The surface covered by the binder is a patch of helices, with a short stretch of loop beside them, on an acyl carrier protein from Nocardiopsaceae. The patch is largely greasy, with acidic side chains set among the nonpolar ones. Proteins of this family carry growing acyl chains during fatty acid and polyketide synthesis. The sequence used may be one domain of a longer protein. The binder is a nanobody, a single antibody domain that reaches its target mainly through three loops, CDR1 to CDR3. Structures and binding outcomes alike were computed here, not measured.

Target sequence: MSQSTADQIDDVRNWILARNPERESLDNSEDLVENRLVDSLSFVEFIFTIEQASGKEIPMDDLNLDDLRTLGSIEKAYFTDSRRS

Starting nanobody: QVQLQESGGGLVQAGGSLRLSCAASGIDLSVFYVAWYRQTPGKQRERIAIIFLSGPIYYVDSVKGRFTISRDDAKNTMYLQMNSLIPEDTAVYYCNLLRFEDLKLKNFWGRGTQVTVSS

Computed backbone of the complex, before any changes:
């Protein structure tokens, strides 16, 4: 099945919004960690959500936290074929 | 000193059942995500089941309906009940604890237990 990249990242956005019920929206440039939109207790669920939405396994032993700080960086790192290097 | 001790593996005929156990010491299991992985020769390790801290449980399609992951926090132990086993389930099974702490993922693995399913 083929999905657009924008549709796939919305699964991650919606997961974050569901956990932050006072928010109505989430910009792709907002820092998820500094704004406490994802915390230490939910972090593994967050990674799993990205894996399920992208169809790509994320190597937990070699994780780059900078790739995970915004929806924009997540999309670049995990949701595009042209971001290989 | 964290130790994970796996048990319950062995040889079983197709259609049979096994229950794997993984006892933890040196840590409190209740604050970790708990998972089972398996690895066949020449292939990468595969996550087959996980319990999230919030409670939901996920299984890969190949084991859904046949395998059940559980944990007993009072005994500091996690389990994998494996029913209706098939030869394709033959693998080394690893328990895994995962937690995000101090800006790092903390990952603890058991040494593995062999499960062999004969036809």
């Amino acid at each position: 099945m083929s999905q657009s990249t924008a549709d796939q990242i919305d699964d991650v956005r919606n997961w974050i919004l569901a956990r932050n019920p006072e928010r109505e929206s989430l910009d792709n440039s907002e820092d998820l960690v500094e704004n406490r939109l994802v915390d230490s207790l939910s972090f593994v669920e967050f990674i799993f959500t990205i894996e399920q939405a992208s169809g790509k396994e994320i190597p937990m032993d070699d994780l780059n936290l900078d790739d995970l700080r915004t929806l924009g960086s997540i999309e670049k790192a995990y949701f595009t074929d042209s971001r290989r290097s | 000193q964290v130790q994970l001790q796996e048990s319950g593996g062995g040889l079983v005929q197709a259609g049979g059942s096994l229950r794997l156990s993984c006892a933890a010491s040196g840590i409190d299991l209740s604050v970790f995500y708990v998972a089972w992985y398996r690895q066949t020769p020449g292939k990468q390790r595969e996550r087959i089941a996980i319990i999230f801290l919030s409670g939901p449980i996920y299984y890969v399609d190949s084991v859904k309906g046949r395998f059940t992951i559980s944990r007993d926090d009072a005994k500091n132990t996690m389990y994998l009940q494996m029913n209706s086993l098939i030869p394709e389930d033959t693998a080394v099974y690893y328990c895994n604890l995962l937690r995000f702490e101090d800006l790092k993922l903390k990952n603890f693995w058991g040494r593995g237990t062999q499960v062999t399913v004969s036809s």

Residues are numbered sequentially along each chain. On the target, the helices contribute W15, R19, S40, L41, F43, V44, E45, F48, T49, E51, Q52 and L65, and the loops contribute M60 and L63. In the starting nanobody, CDR1 placed Y33 on the target's V44, with a hydrogen bond to the backbone of L41. From the framework, R47 formed a salt bridge with the target's E51. In CDR2, F52 lay against target E45 and F48, L53 against L41, and Y58 against F48, while S54 hydrogen-bonded to E45. In CDR3, L98 touched the target's V44, F100 sat among S40, F43 and L65, and L105 met M60 and L63.

Each candidate below was built on the current lead, the best design up to that point, and compared with it.

### Candidate 1: L103D

From what the model says, L103D in CDR3 likely had no effect on binding, and the current lead stayed as it was. The binder's L103 had only a light contact with the target's L65. The aspartate in its place was equally loosely placed, near V33 and L65. A side chain with so little contact probably had little to lose, even when a nonpolar group gave way to a charged one.

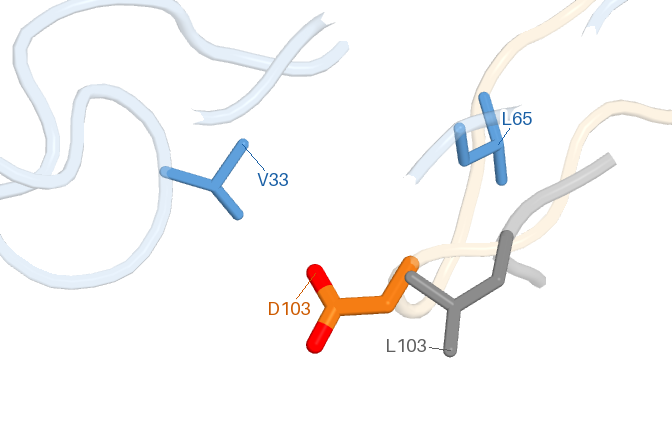
L103D, with the old side chain in gray, the new one in orange, and target residues V33 and L65 in blue. Only one of the repeated predictions is pictured each time, with dashes for its possible hydrogen bonds; the text counts only contacts that most of the models share.

### Candidate 2: Y58F

On the model's reading, Y58F in CDR2 was a non-event for binding, so the lead did not change. The binder's Y58 lay against the target's F48, and the phenylalanine did the same. The change removes a hydroxyl group but keeps the aromatic ring, which suggests that the ring supplied most of what this position offered to F48.

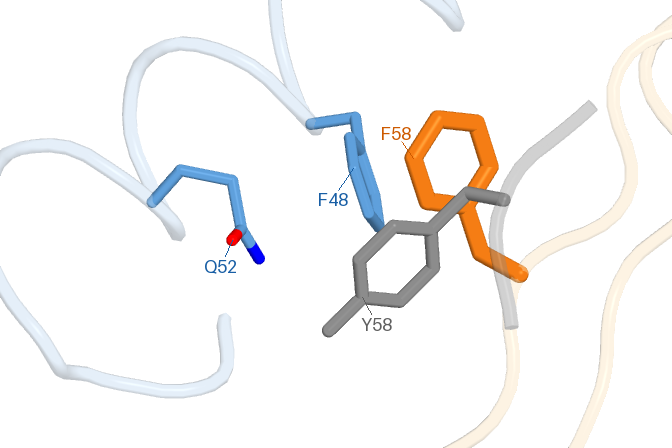
Y58F in CDR2, shown with target residues F48 and Q52.

### Candidate 3: L105F

Once L105F was introduced in CDR3, the predicted interaction between binder and target persisted unaltered, and the lead was kept. The binder's L105 had rested on the target's M60 and L63. The larger phenylalanine kept L63 but exchanged M60 for F43, while the neighboring L98 of the binder picked up M60. One nonpolar set of contacts replaced another, which may be why the balance held.

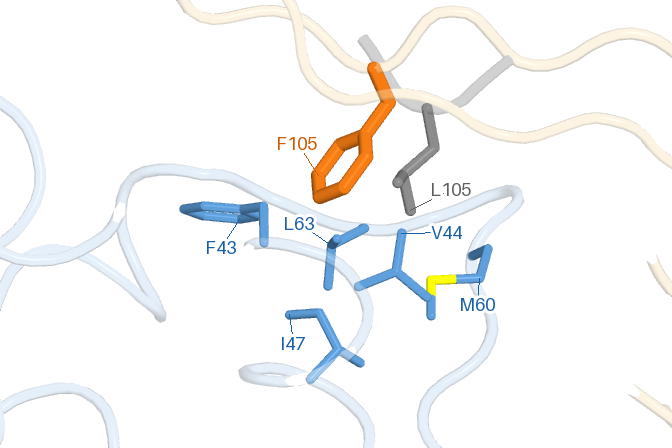
L105F in CDR3, shown with target residues F43, V44, I47, M60 and L63.

### Candidate 4: Y33D/R99G

With Y33D/R99G in place, binding to the target was predicted to be stronger than for the current lead, and both changes were carried forward. In CDR1, Y33 had touched the target's V44 and hydrogen-bonded to the backbone of L41; D33 kept the first contact and lost the second. In CDR3, R99 had no steady contact, and G99 came only loosely near V44. The binder's L105 also let go of L63. The contacts therefore do not explain the gain, and since the changes came together, neither can be credited alone.

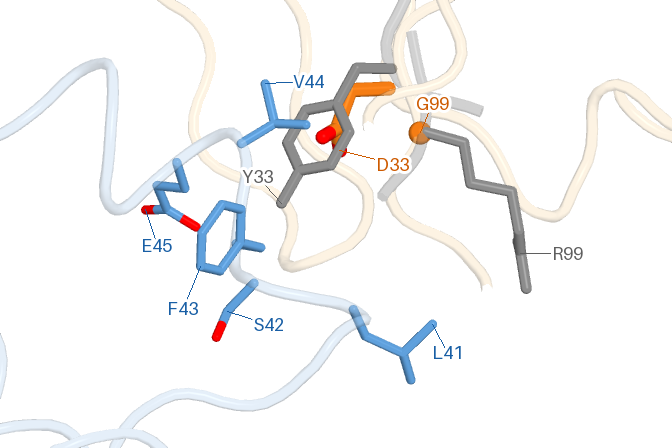
Y33D and R99G, shown with target residues L41, S42, F43, V44 and E45.

### Candidate 5: L105I

From what the model says, L105I likely enhanced binding, and it joined the lead. In the lead of that moment, the binder's L105 touched only M60 of the target. I105 touched M60 and also L63, recovering the contact lost in the previous step. Leucine and isoleucine are equally nonpolar and equal in size, so the benefit probably came from the different branching of the side chain.

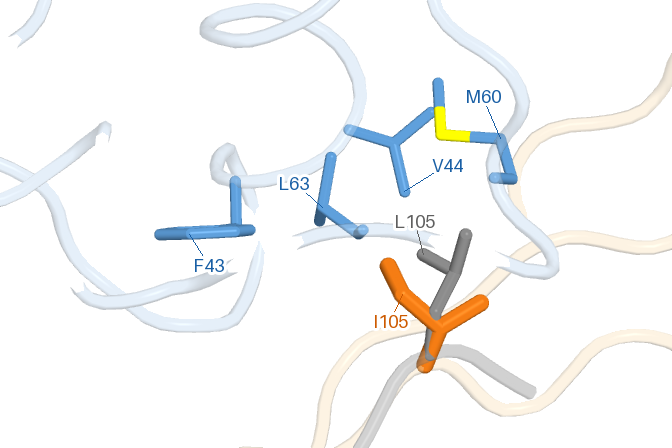
L105I in CDR3, shown with target residues F43, V44, M60 and L63.

### Candidate 6: F52K/F100I

On the model's reading, F52K/F100I was a severe loss for binding, and the lead was retained. F52 of CDR2 had lain against the target's V44, E45 and F48, and F100 of CDR3 against S40, F43 and L65. With both rings gone, the model could not place the binder with confidence, so no new contacts can be read. Losing two aromatic side chains from a greasy surface plausibly accounts for the drop, but the share of each is unknown.

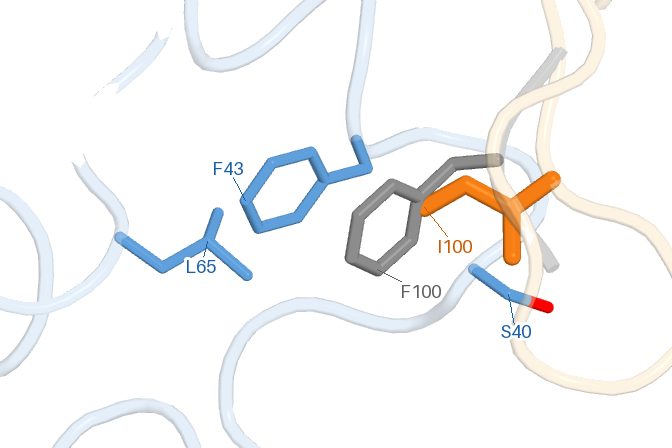
F100I laid onto the earlier design's pose, shown with target residues S40, F43 and L65.

### Candidate 7: K106H

Once K106H was introduced in CDR3, the interaction was predicted to weaken, and the change was not kept. Neither K106 nor H106 had a steady contact with the target, so any effect was indirect. Nearby, the binder's F100 lost the target's L65 and N107 lost a hydrogen bond to D61, while L103 gained L65. The two lost contacts may outweigh the one gained.

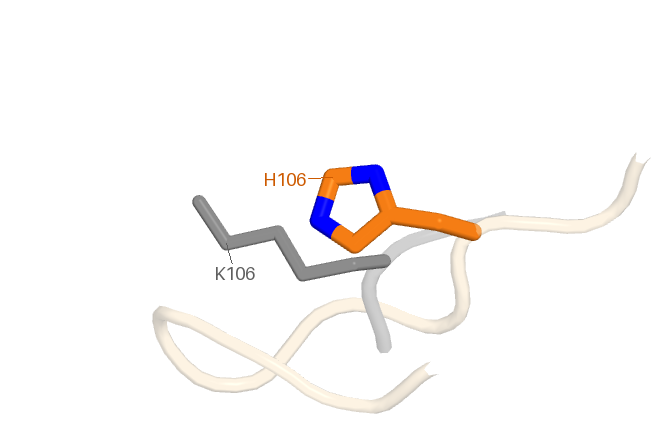
K106H in CDR3, where no target residue is close enough to be drawn.

### Candidate 8: F100L

With F100L in place, binding was predicted to be weaker than for the current lead, which stood. The binder's F100 had touched S40, F43 and L65 of the target; L100 held on to S40 and F43 only. I105 moved onto L65 but gave up M60. Leucine is nonpolar but smaller than phenylalanine and lacks its ring, so it probably covered less of this patch.

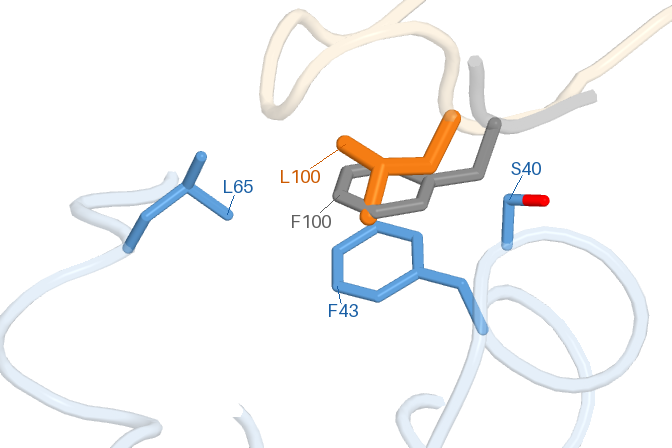
F100L in CDR3, shown with target residues S40, F43 and L65.

### Candidate 9: I50L

From what the model says, I50L in CDR2 likely diminished binding, and the lead kept its isoleucine. The binder's I50 had rested against the target's F48, whereas L50 made only slight contact with it. I105 gained F43 in the same model, evidently without making up the difference. The weakened contact with F48 is the likeliest reason, since the two side chains match in size and polarity.

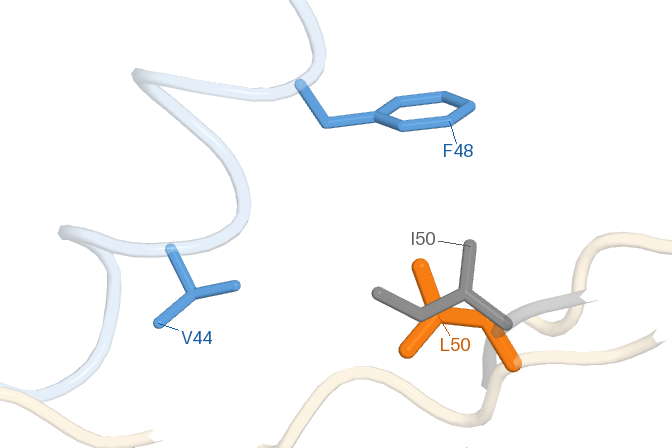
I50L in CDR2, shown with target residues V44 and F48.

### Candidate 10: F52R/Y58V

On the model's reading, F52R/Y58V was a heavy loss for binding, and neither change was adopted. Both positions are in CDR2. F52 had covered the target's V44, E45 and F48, and Y58 had also lain on F48. The model found no placement it could trust for the altered binder. The pair took two aromatic rings away from F48, a plausible cause, though this candidate cannot show which change mattered more.

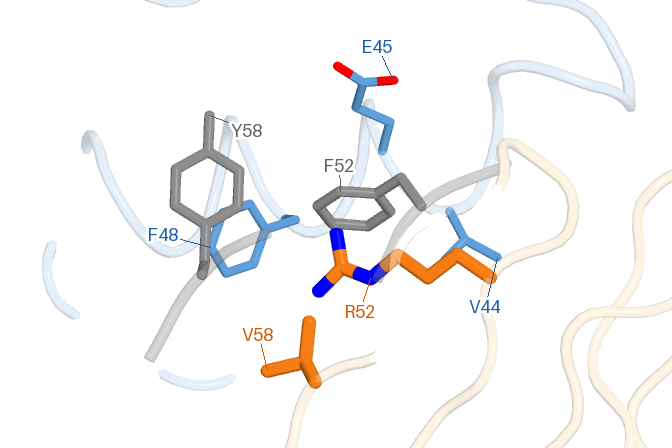
F52R and Y58V in CDR2, shown with target residues V44, E45 and F48.

### Candidate 11: Y58R/I105D

Once Y58R/I105D was introduced, the interaction was predicted to weaken drastically, and the lead remained in place. Y58 of CDR2 had lain on the target's F48, and I105 of CDR3 on M60 and L63. Again the model gave no dependable arrangement of the complex. Both changes put a charge where a largely nonpolar side chain had met nonpolar neighbors, which probably carried a cost, but the two effects cannot be separated.

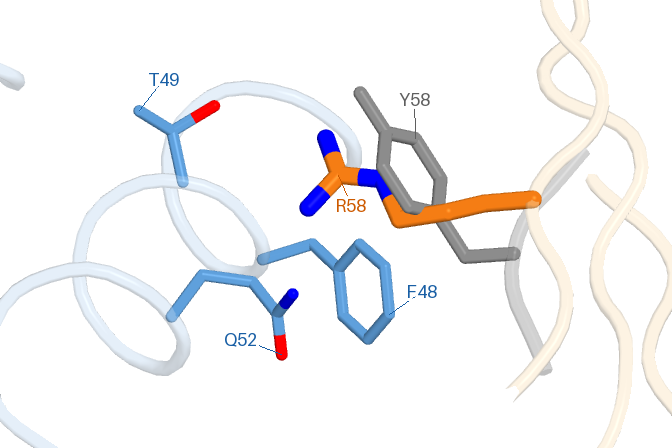
Y58R, shown with target residues F48, T49 and Q52.

### Candidate 12: L103I

With L103I in place, binding was predicted to be weaker than for the current lead, so L103 was kept. The binder's L103 had come only loosely near the target's V33 and L65. I103 made a firmer contact with L65, but F100 lost its own contact with that residue. The new contact may have come at the expense of a more valuable aromatic one.

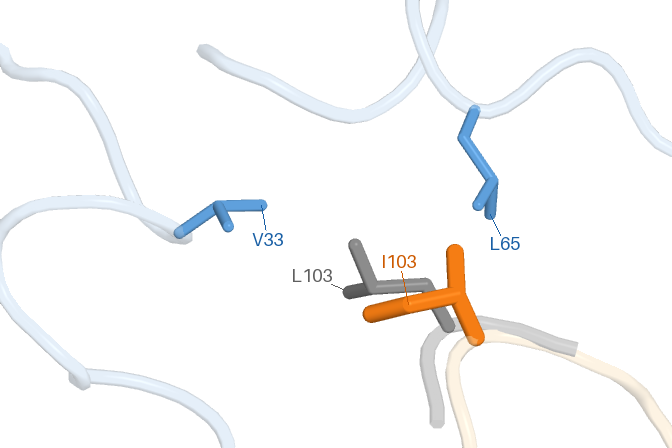
L103I in CDR3, shown with target residues V33 and L65.

### Candidate 13: P56R

From what the model says, P56R in CDR2 likely enhanced binding, and the arginine entered the lead. The binder's P56 had only brushed the target's E45. R56 formed a salt bridge with E45, lay against both E45 and F48, and hydrogen-bonded to T49. A long, positively charged side chain next to an acidic one is a natural match, and this probably underlies the gain.

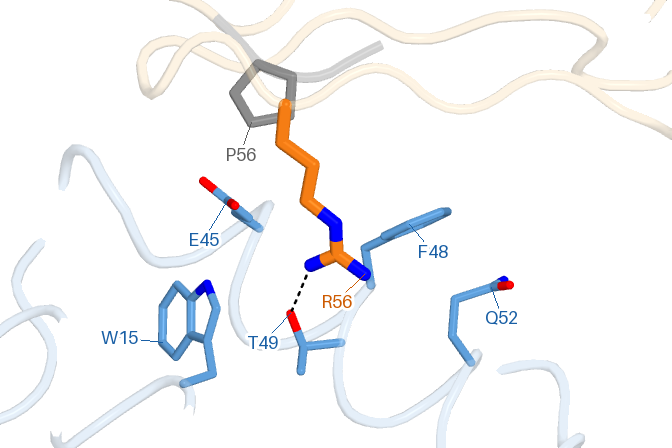
P56R in CDR2, shown with target residues W15, E45, F48, T49 and Q52.

### Candidate 14: F52L/S54Q

On the model's reading, F52L/S54Q was a very large loss for binding, and the lead was left alone. Both positions are in CDR2. L52 kept the target's V44 and E45 but lost F48, while Q54 preserved the hydrogen bond that S54 had made to E45. The whole binder also shifted: L98 gained M60 and L103 gained V33, but I105 lost M60. The missing ring at position 52 may have contributed, although the paired change leaves this open.

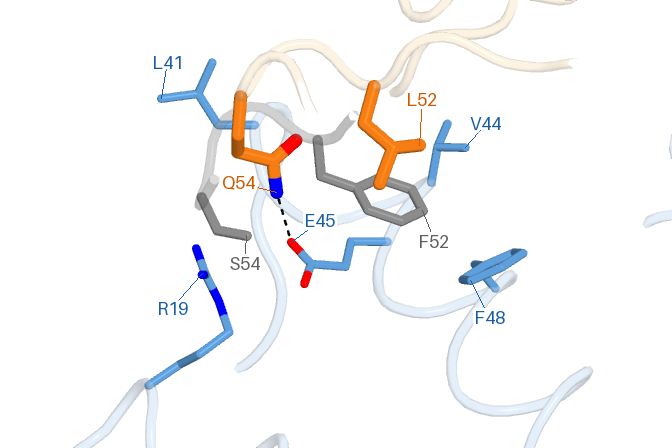
F52L and S54Q in CDR2, shown with target residues R19, L41, V44, E45 and F48.

### Candidate 15: L103F

Once L103F was introduced in CDR3, the predicted interaction persisted unaltered, and the lead kept its leucine. In this lead, the binder's L103 lay against the target's L65, and F103 did likewise. The added bulk and aromatic ring brought no further contact, which fits the flat result.

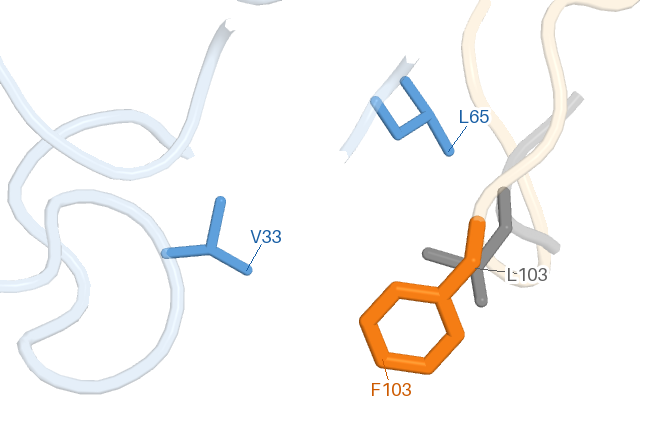
L103F in CDR3, shown with target residues V33 and L65.

### Candidate 16: L98V

With L98V in place, binding was predicted to be stronger than for the current lead, and the valine was carried forward. Position 98, in CDR3, touched the target's V44 both before and after the change. The listed contacts thus do not explain the improvement. A slightly smaller nonpolar side chain may simply fit better here.

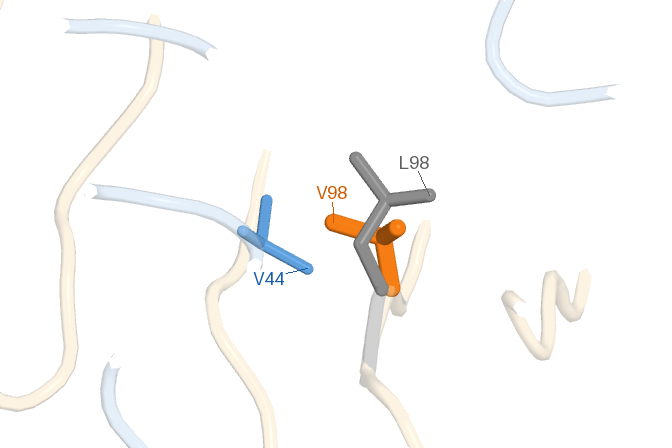
L98V in CDR3, shown with target residue V44.

### Candidate 17: L53A

From what the model says, L53A in CDR2 likely diminished binding, and the lead kept L53. Both the leucine and the alanine touched the target's L41. Alanine has a much smaller side chain, so it probably buried less nonpolar surface against L41 even though the contact survived.

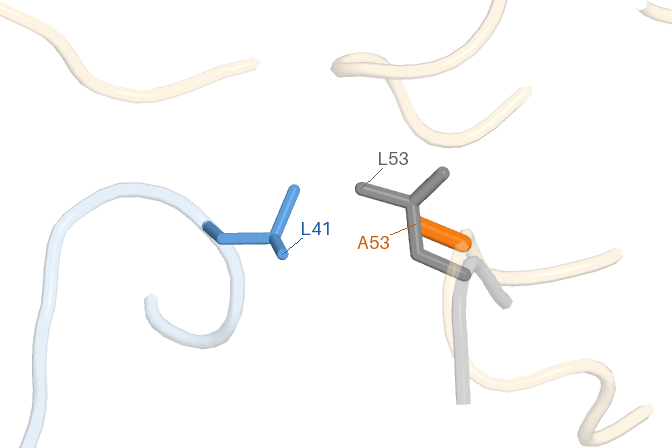
L53A in CDR2, shown with target residue L41.

### Candidate 18: D28S/I105M

On the model's reading, D28S/I105M was a non-event for binding, and the lead was unchanged. D28 of CDR1 had no steady contact with the target, nor did S28. In CDR3, I105 had been touching F43, M60 and L63, and M105 touched the same three. One nonpolar side chain replaced another there, which is consistent with the even result, though offsetting effects cannot be excluded.

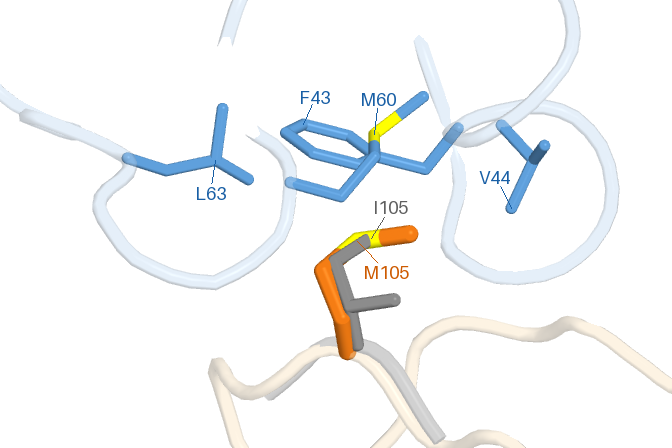
I105M in CDR3, shown with target residues F43, V44, M60 and L63.

### Candidate 19: F52R

Once F52R was introduced in CDR2, the interaction was predicted to weaken severely, and the lead kept its phenylalanine. The binder's F52 had lain against the target's V44, E45 and F48; with R52 the model again had no arrangement it could rely on. Tested alone, the change was enough for a large predicted loss. Nearby E45 evidently did not rescue the arginine, probably because the lost aromatic surface mattered more than the added charge.

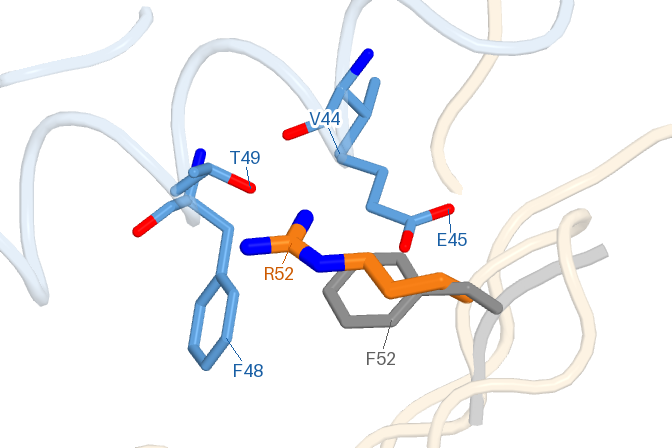
F52R laid onto the earlier design's pose, shown with target residues V44, E45, F48 and T49.

### The final lead

The best design overall was the lead that emerged from candidate 16. It combines Y33D, R99G, L105I, P56R and L98V, and was predicted to bind far better than the starting nanobody. Confidence in its modeled interface is moderate.

Final nanobody: QVQLQESGGGLVQAGGSLRLSCAASGIDLSVFDVAWYRQTPGKQRERIAIIFLSGRIYYVDSVKGRFTISRDDAKNTMYLQMNSLIPEDTAVYYCNLVGFEDLKIKNFWGRGTQVTVSS

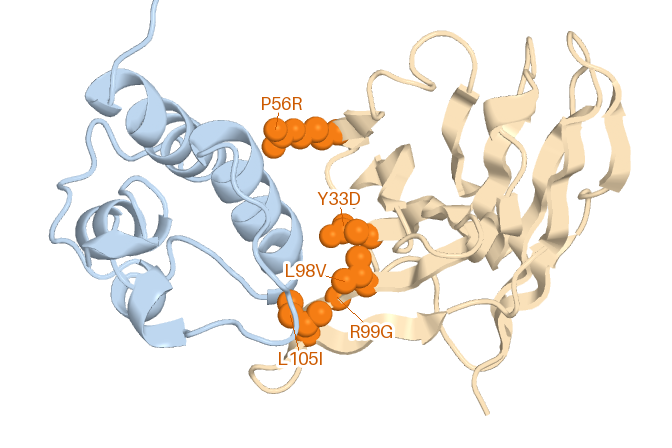
The whole final complex, with the target in pale blue, the binder in pale orange, and the side chains that differ from the start as orange spheres.

### What this target wants from a binder

The predictions favor a nonpolar, partly aromatic core with positive charge at its acidic edge. F52 is the clearest anchor: it covers the target's V44, E45 and F48, and arginine alone in its place was predicted to be very costly. F100 should also stay aromatic, since leucine gave up L65 and was predicted to be weaker. At position 58, next to F48 and Q52, phenylalanine served as well as tyrosine; valine and arginine appeared only in failing pairs, so their own effects are uncertain.

Smaller nonpolar side chains matter too. The predictions favor isoleucine at 50 against F48, leucine at 53 against L41, valine at 98 against V44, and isoleucine at 105 among F43, M60 and L63. Position 105 tolerated methionine when paired with D28S, while aspartate was tried only within a failing pair.

Arginine at 56 suits E45, F48 and T49, and R47, never varied, pairs with E51. S54 hydrogen-bonds to E45, but its worth was not isolated. D33 and G99 arrived together, so their separate merits are unknown. Position 103 follows no simple rule: aspartate and phenylalanine were neutral, yet isoleucine was predicted to be worse. Above all, the predictions advise against trading the aromatic ring at 52 for a charge, and against assuming that residues without target contacts, such as K106, can be changed freely.